Scientist: The target is a muconolactone isomerase domain-containing protein, possibly just one domain of it, and the binder is a nanobody.

Target sequence: MKFLVIGHQTKAATEHRSQSNYLESSKEWVQTLKKNAKLESAYSFTDGGGLFIIDAASHEELTSILMSFPLSHLTKFSVQPLADFAATSDIIIEAIGGITDMHDHIFCK

Starting nanobody: QLQLVESGGGLVQAGGSMRLSCAASRNIRYDTMGWHRQAPGKQRELVAKILIDFPDYADSVKGRFTISRDNTKNTVYLQMNSLKVEDTAVYYCAARDNSRQRTYWGQGTQVTVSS

Backbone model:
Amino acid sequence: MKFLVIGHQTKAATEHRSQSNYLESSKEWVQTLKKNAKLESAYSFTDGGGLFIIDAASHEELTSILMSFPLSHLTKFSVQPLADFAATSDIIIEAIGGITDMHDHIFCK
Amino acid sequence: QLQLVESGGGLVQAGGSMRLSCAASRNIRYDTMGWHRQAPGKQRELVAKILIDFPDYADSVKGRFTISRDNTKNTVYLQMNSLKVEDTAVYYCAARDNSRQRTYWGQGTQVTVSS
């Protein structure tokens, strides 16, 4: 299962953990999780904070991964589940397209 | 504080197997746990580390060594297979408490691989 995770640094984090040790530990965390196919992408926002695309087998695994983040105790996480765009679109089309009036899609056929 | 106690070292013949254990004095679920080794006259080197259930290995041991943990026992293991004389060293358990940025070391256990 894929999740968009956005990390927001607290004011306390900015004051106490601008030290290079936390950043190096966070880079190692990213590297280890990527090697294990648990982290697909990691990016920093240019104005602070960042995002992760995490592939976790369960919500409990996702929680464990986030709690292992070096700055987790001073980070506010926002979590959004992700679904495949084409599969989700097909589900919606089926649900509403159960109506018999279909438009011609001259470029999609 | 965190205390680490290694066990399971000793003498083994080349090509043999051995399992090291590292007992921790508290829950280590979210710590990065690892094994380092130091051969005579050499610097201490990382052998393997584990983040939750996600391992990483030095190239020299990849495919031969397996790191694992049992969180119900607060214990980390190093399974060493296909041992070589070059694997002879003192093996140290290490823990990195990432939230406090502190590292803890055990006292070490000797592994001797004879030809």

Where on the target does it sit?

Colleague: On a mostly helical surface, formed by target residues from Asn21 to Lys38 and from Glu61 to His73. Numbering runs sequentially along each chain, without an antibody scheme. All the structures and effects we discuss come from a structural model, so they are plausible predictions that no measurement has confirmed.

Scientist: The first round mutates the nanobody with Tyr30Phe+Asp56Leu. Tyr30 in CDR1 lies against target Ser64 and Met67, and Asp56 in CDR2 forms a salt bridge with target Lys35. What happens?

Colleague: The pair is predicted to improve binding and becomes the running best. Phe30 adds target Ser68, while Leu56 leaves Lys35 for Gln31 and Thr32. Nonpolar packing may outweigh an exposed salt bridge, though neither mutation can be credited alone.

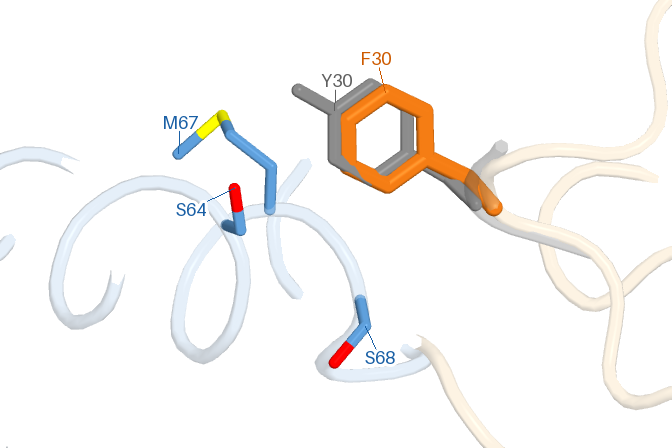
Tyr30Phe, with the old side chain in gray, the new one in orange, and target Ser64, Met67 and Ser68 in blue. The close-ups each come from a single predicted structure, whose polar contacts are dashed; the discussion ignores those that don't recur across predictions.

Scientist: What about Gln101Gly in CDR3? The glutamine touches target Asn21 and Tyr22 and hydrogen-bonds to Ser25.

Colleague: It is predicted to be harmless but no gain, so the running best stands. Gly101 only grazes target Ser18 and Asn21. Binder Ser99 loses its backbone hydrogen bond to target Tyr22, while binder Asn98 gains one to target Leu71, which may compensate.

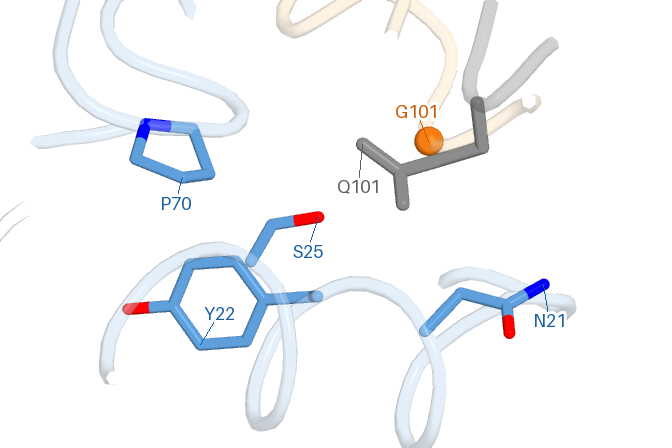
Gln101Gly beside target Asn21, Tyr22, Ser25 and Pro70.

Scientist: Next is Arg29Ser+Phe30Tyr in CDR1. Arg29 hydrogen-bonds to target Ser64, and Phe30 covers Ser64, Met67 and Ser68.

Colleague: The calculation disfavors it. Ser29 has no lasting contact, and Tyr30 misses Ser68. Binder Ile52 gains target Ile65, but Leu56 loses target Thr32 and Ser99 its bond to target Tyr22. A looser CDR1 may be responsible, through either mutation or both.

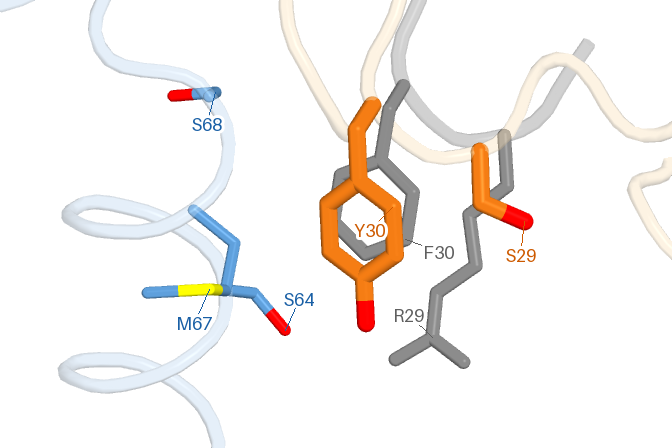
Arg29Ser+Phe30Tyr with target Ser64, Met67 and Ser68.

Scientist: And Pro55Tyr? This CDR2 proline hydrogen-bonds through its backbone to target Asn36.

Colleague: The modelled interface deteriorates sharply, and the nanobody can no longer be placed reliably. Proline restricts the backbone, so it may hold the loop in a shape that suits the target.

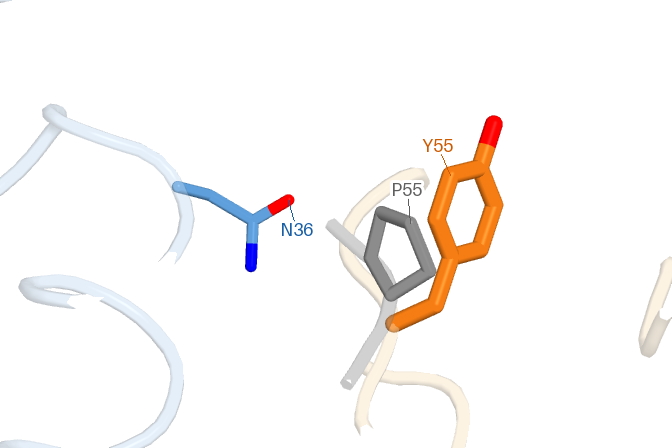
Pro55Tyr near target Asn36.

Scientist: Now Phe54His+Asn98Val. Phe54 in CDR2 sits among target Leu33, Asn36, Lys38, Glu61 and Ile65, and Asn98 in CDR3 rests on target Pro70.

Colleague: This is predicted to impair binding severely, with no dependable arrangement left to inspect. A smaller, more polar histidine may suit Leu33 and Ile65 poorly, but the valine could also be responsible.

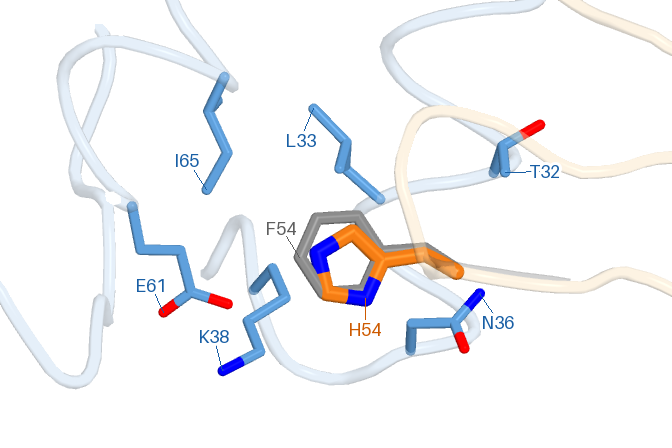
Phe54His among target Thr32, Leu33, Asn36, Lys38, Glu61 and Ile65.

Scientist: How does Pro55Val fare, at the position whose backbone bonds to target Asn36?

Colleague: It is strongly disfavored by the calculation, and the nanobody's placement becomes uncertain. Branched valine prefers an extended backbone, which may not match this loop.

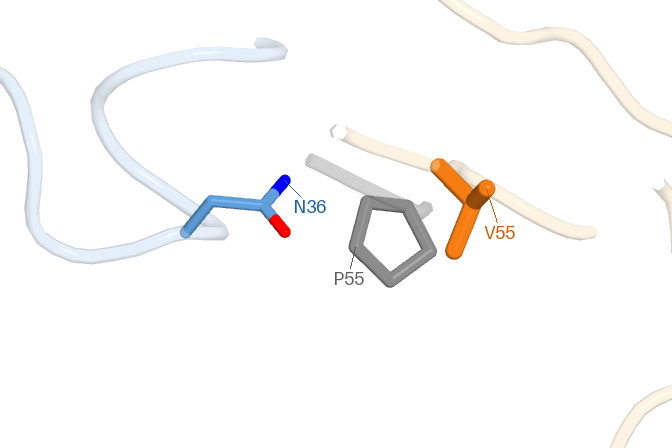
Pro55Val near target Asn36.

Scientist: Then Leu51Thr+Asn98Ser. Leu51 in CDR2 nestles against target Trp29, Thr32 and Leu33, and Asn98 touches target Pro70.

Colleague: Together they are predicted to be very harmful. No trustworthy complex emerges. Threonine plausibly covers the hydrophobic patch less well than leucine, although this round cannot separate the two mutations.

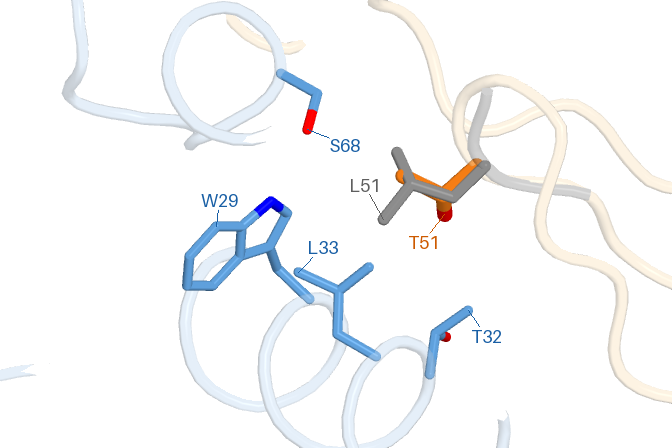
Leu51Thr with target Trp29, Thr32, Leu33 and Ser68.

Scientist: What does Pro55Ala do? It puts a small side chain at the backbone contact with target Asn36.

Colleague: It is predicted to diminish binding greatly, again without a credible placement. Since alanine is small, crowding is an unlikely common cause, and loop geometry is a better guess.

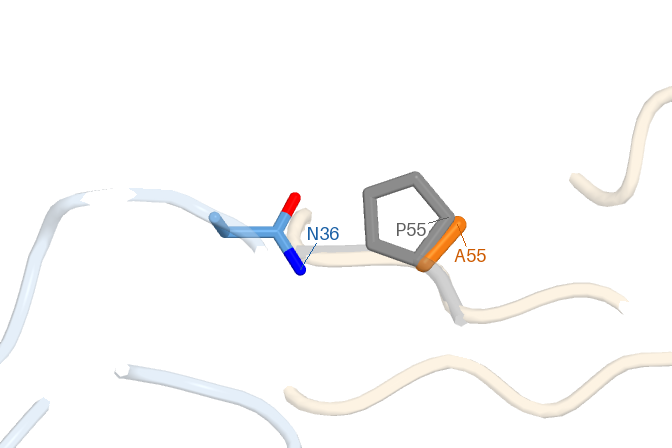
Pro55Ala near target Asn36.

Scientist: Leu51Gln changes only the leucine lying on target Trp29, Thr32 and Leu33. What follows?

Colleague: The modelled interface deteriorates. Gln51 keeps only Trp29, suggesting that this patch wants a nonpolar partner. CDR3 contacts change too: Asn98 trades target Pro70 for hydrogen bonds to the backbone of Met67, Phe69 and Leu71, while Ser99 loses target Tyr22 and Gln101 loses target Asn21.

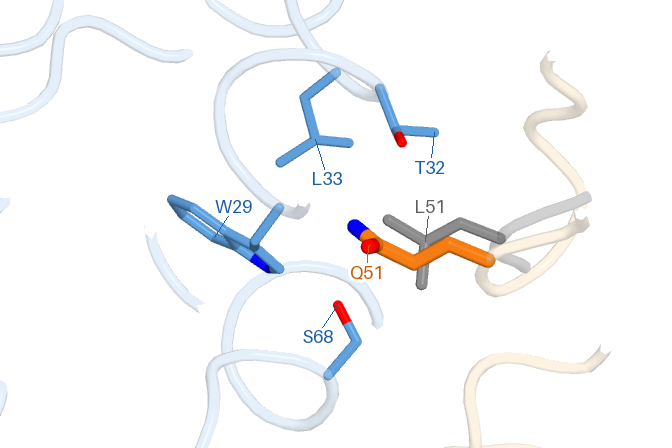
Leu51Gln with target Trp29, Thr32, Leu33 and Ser68.

Scientist: And Leu56Phe, where the CDR2 leucine meets target Gln31 and Thr32?

Colleague: That is predicted to impair binding. Phe56 touches Gln31 and Lys35 but leaves Thr32, and binder Lys49 loses its salt bridge to target Glu28. The ring may be too bulky to sit where leucine does.

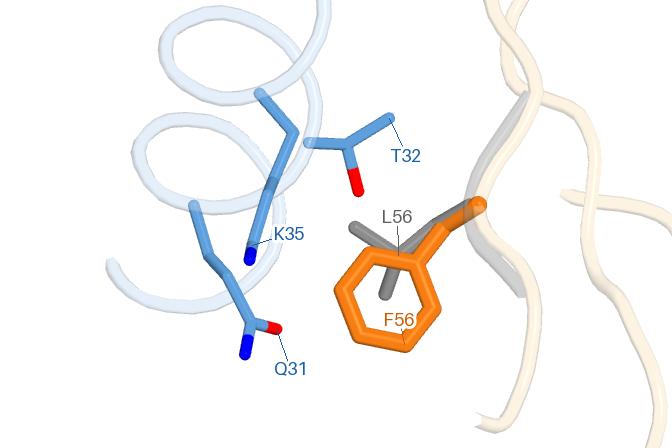
Leu56Phe beside target Gln31, Thr32 and Lys35.

Scientist: The next round is Arg96Lys in CDR3. The arginine hydrogen-bonds to target Ser25.

Colleague: The calculation favors it, and it joins the running best. Lys96 forms a salt bridge with target Glu28, although binder Asn98 slips off target Pro70. The charge is unchanged, so the gain probably reflects where the shorter side chain places it.

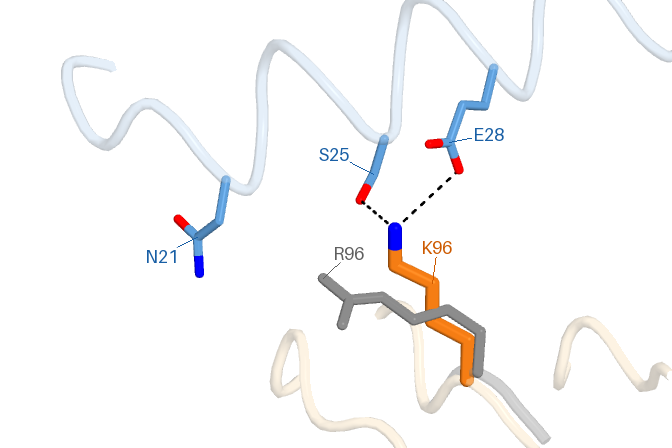
Arg96Lys with target Asn21, Ser25 and Glu28.

Scientist: On that design, what about Pro55Leu? The proline still has its backbone bond to target Asn36.

Colleague: It is predicted to be highly harmful, and the model finds no convincing way to seat the nanobody. A larger aliphatic side chain apparently cannot stand in for proline's ring.

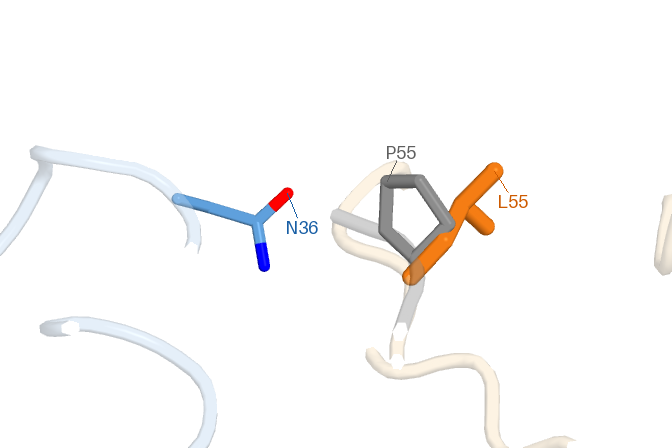
Pro55Leu near target Asn36.

Scientist: Now Phe54Tyr+Pro55Asn. Phe54 contacts target Leu33, Asn36, Lys38, Glu61 and Ile65, next to the proline's bond with Asn36.

Colleague: The pair is disfavored by the calculation. Yet Tyr54 keeps those neighbors and adds a hydrogen bond to Glu61, and Asn55 retains the backbone bond, so the contacts don't explain the loss. Asparagine readily adopts turns and may preserve the loop better than the other replacements, but it is not tested alone.

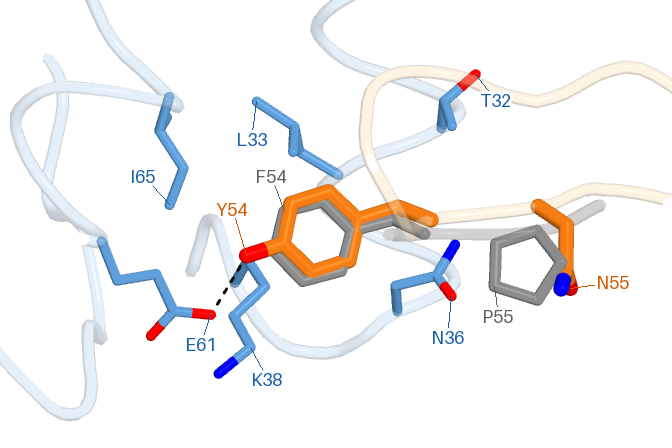
Phe54Tyr+Pro55Asn among target Thr32, Leu33, Asn36, Lys38, Glu61 and Ile65.

Scientist: What comes of Ile52Leu? This CDR2 isoleucine leans on target Ser64 and Ser68.

Colleague: It is predicted to boost binding and is carried forward. Leu52 keeps both serines and also reaches Ile65, while binder Phe54 loses touch with target Glu61. Moving the branch outward probably fits the same nonpolar volume more snugly against the helix.

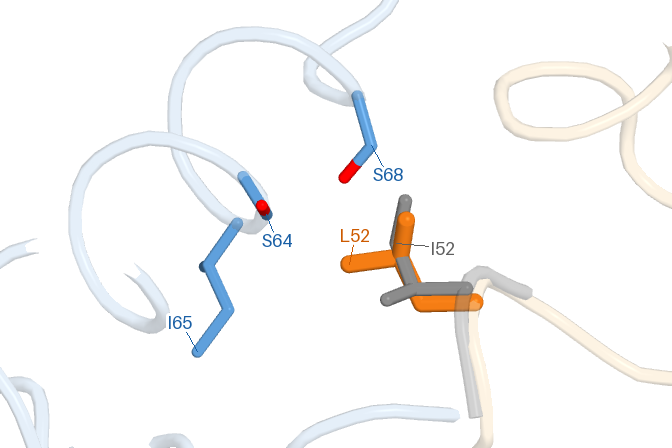
Ile52Leu against target Ser64, Ile65 and Ser68.

Scientist: Then Asn98Leu in CDR3. In the current running best, the asparagine again touches target Pro70.

Colleague: This one is predicted to diminish binding. Leu98 keeps Pro70 and adds a backbone-to-backbone hydrogen bond with target Leu71, but the salt bridge from binder Lys49 to target Glu28 disappears. That loss may outweigh the local gain.

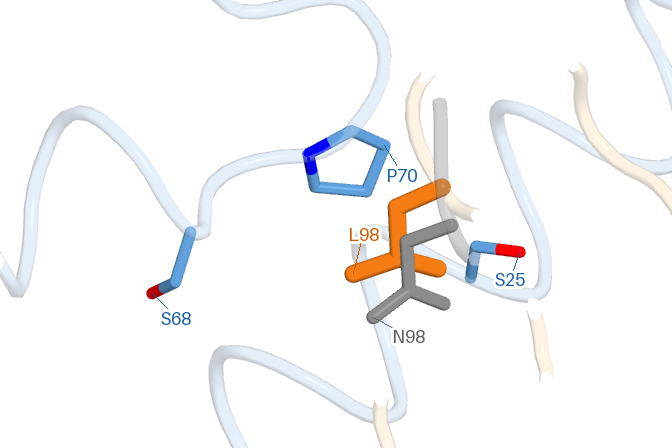
Asn98Leu with target Ser25, Ser68 and Pro70.

Scientist: And its neighbor, Ser99His? The serine makes a backbone hydrogen bond to target Tyr22.

Colleague: The modelled interface improves, giving a new running best. His99 keeps that bond, hydrogen-bonds to target Ser72 and the backbone of Met67 and Phe69, and lies against Pro70 and His73. A ring with polar nitrogens seems well suited to this target loop, which serine is probably too short to reach.

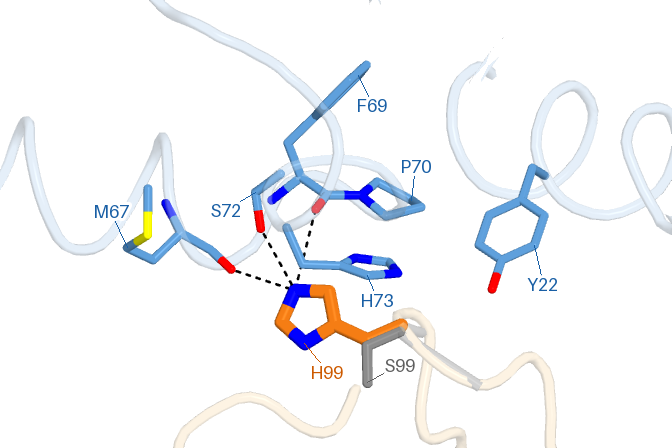
Ser99His among target Tyr22, Met67, Phe69, Pro70, Ser72 and His73.

Scientist: How about Lys49Tyr, at the CDR2 lysine that pairs with target Glu28?

Colleague: It is predicted to be harmful. Tyr49 touches target Thr32 and hydrogen-bonds to it, but this apparently does not repay the lost salt bridge.

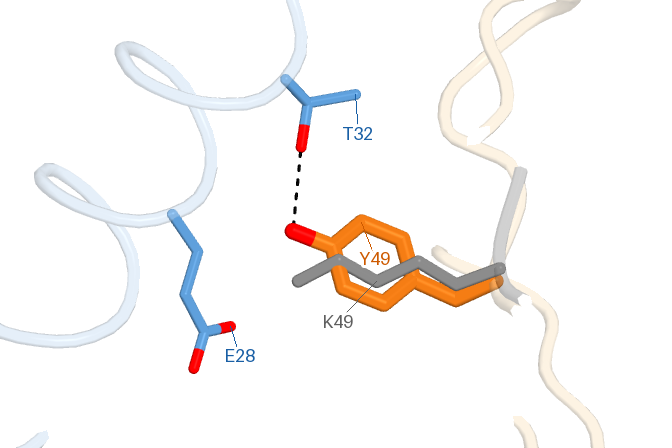
Lys49Tyr beside target Glu28 and Thr32.

Scientist: Next is Phe30Gln, replacing the CDR1 ring over target Ser64, Met67 and Ser68.

Colleague: The calculation disfavors it. Gln30 only brushes Met67 and Ser68. A flexible polar chain probably lacks the broad face that a ring offers to methionine.

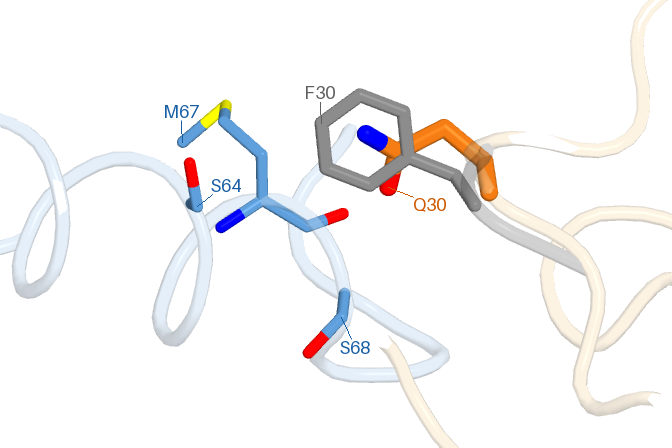
Phe30Gln with target Ser64, Met67 and Ser68.

Scientist: And Lys96Pro? In the running best, this CDR3 lysine hydrogen-bonds to target Ser25 as well as pairing with Glu28.

Colleague: The modelled interface deteriorates badly. Pro96 makes no sustained contact. Binder His99 loses its bonds to target Tyr22 and Met67, and Asn98 moves from target Pro70 to Tyr22. Proline removes the charge and probably distorts CDR3 too.

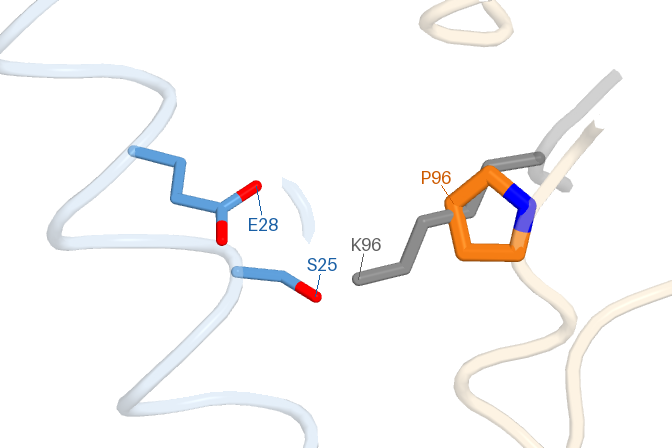
Lys96Pro near target Ser25 and Glu28.

Scientist: Which design is the best overall?

Colleague: The one carrying Tyr30Phe+Ile52Leu+Asp56Leu+Arg96Lys+Ser99His. The calculation favors it strongly over the start and is confident about its interface.

Final sequence: QLQLVESGGGLVQAGGSMRLSCAASRNIRFDTMGWHRQAPGKQRELVAKILLDFPLYADSVKGRFTISRDNTKNTVYLQMNSLKVEDTAVYYCAAKDNHRQRTYWGQGTQVTVSS

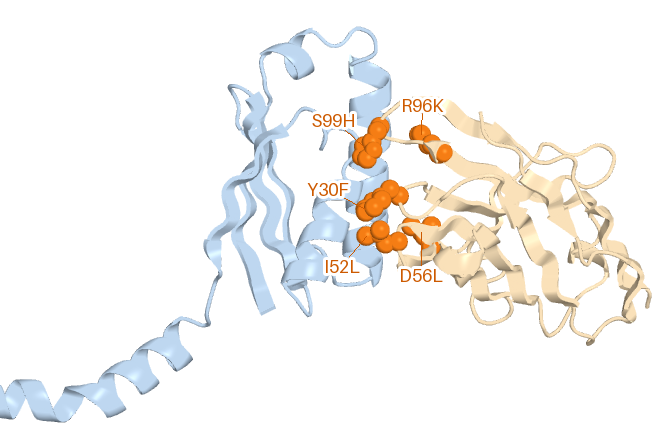
The whole final complex, with the target in pale blue, the nanobody in pale orange, and the side chains that differ from the start as orange spheres.

Scientist: So what does this target want from a binder?

Colleague: The predictions favor well-fitted nonpolar side chains on its helices. That means binder Leu51 on target Trp29 and Leu33, Leu52 on target Ile65, and Phe30 on target Met67. Phe54 between target Leu33 and Ile65 fits the pattern, though it is only ever changed alongside another residue. At binder position 56, leucine is preferred to phenylalanine.

They also favor lysines at binder positions 49 and 96 to pair with target Glu28, and histidine at 99 to combine packing with hydrogen bonds around target Pro70. Binder Pro55 is best kept, probably for loop shape, whereas the side chain of Gln101 appears dispensable.

The calculation disfavors glutamine at binder positions 30 and 51, proline at 96, and mutations that cost Lys49 its salt bridge, even when they add a hydrogen bond in exchange.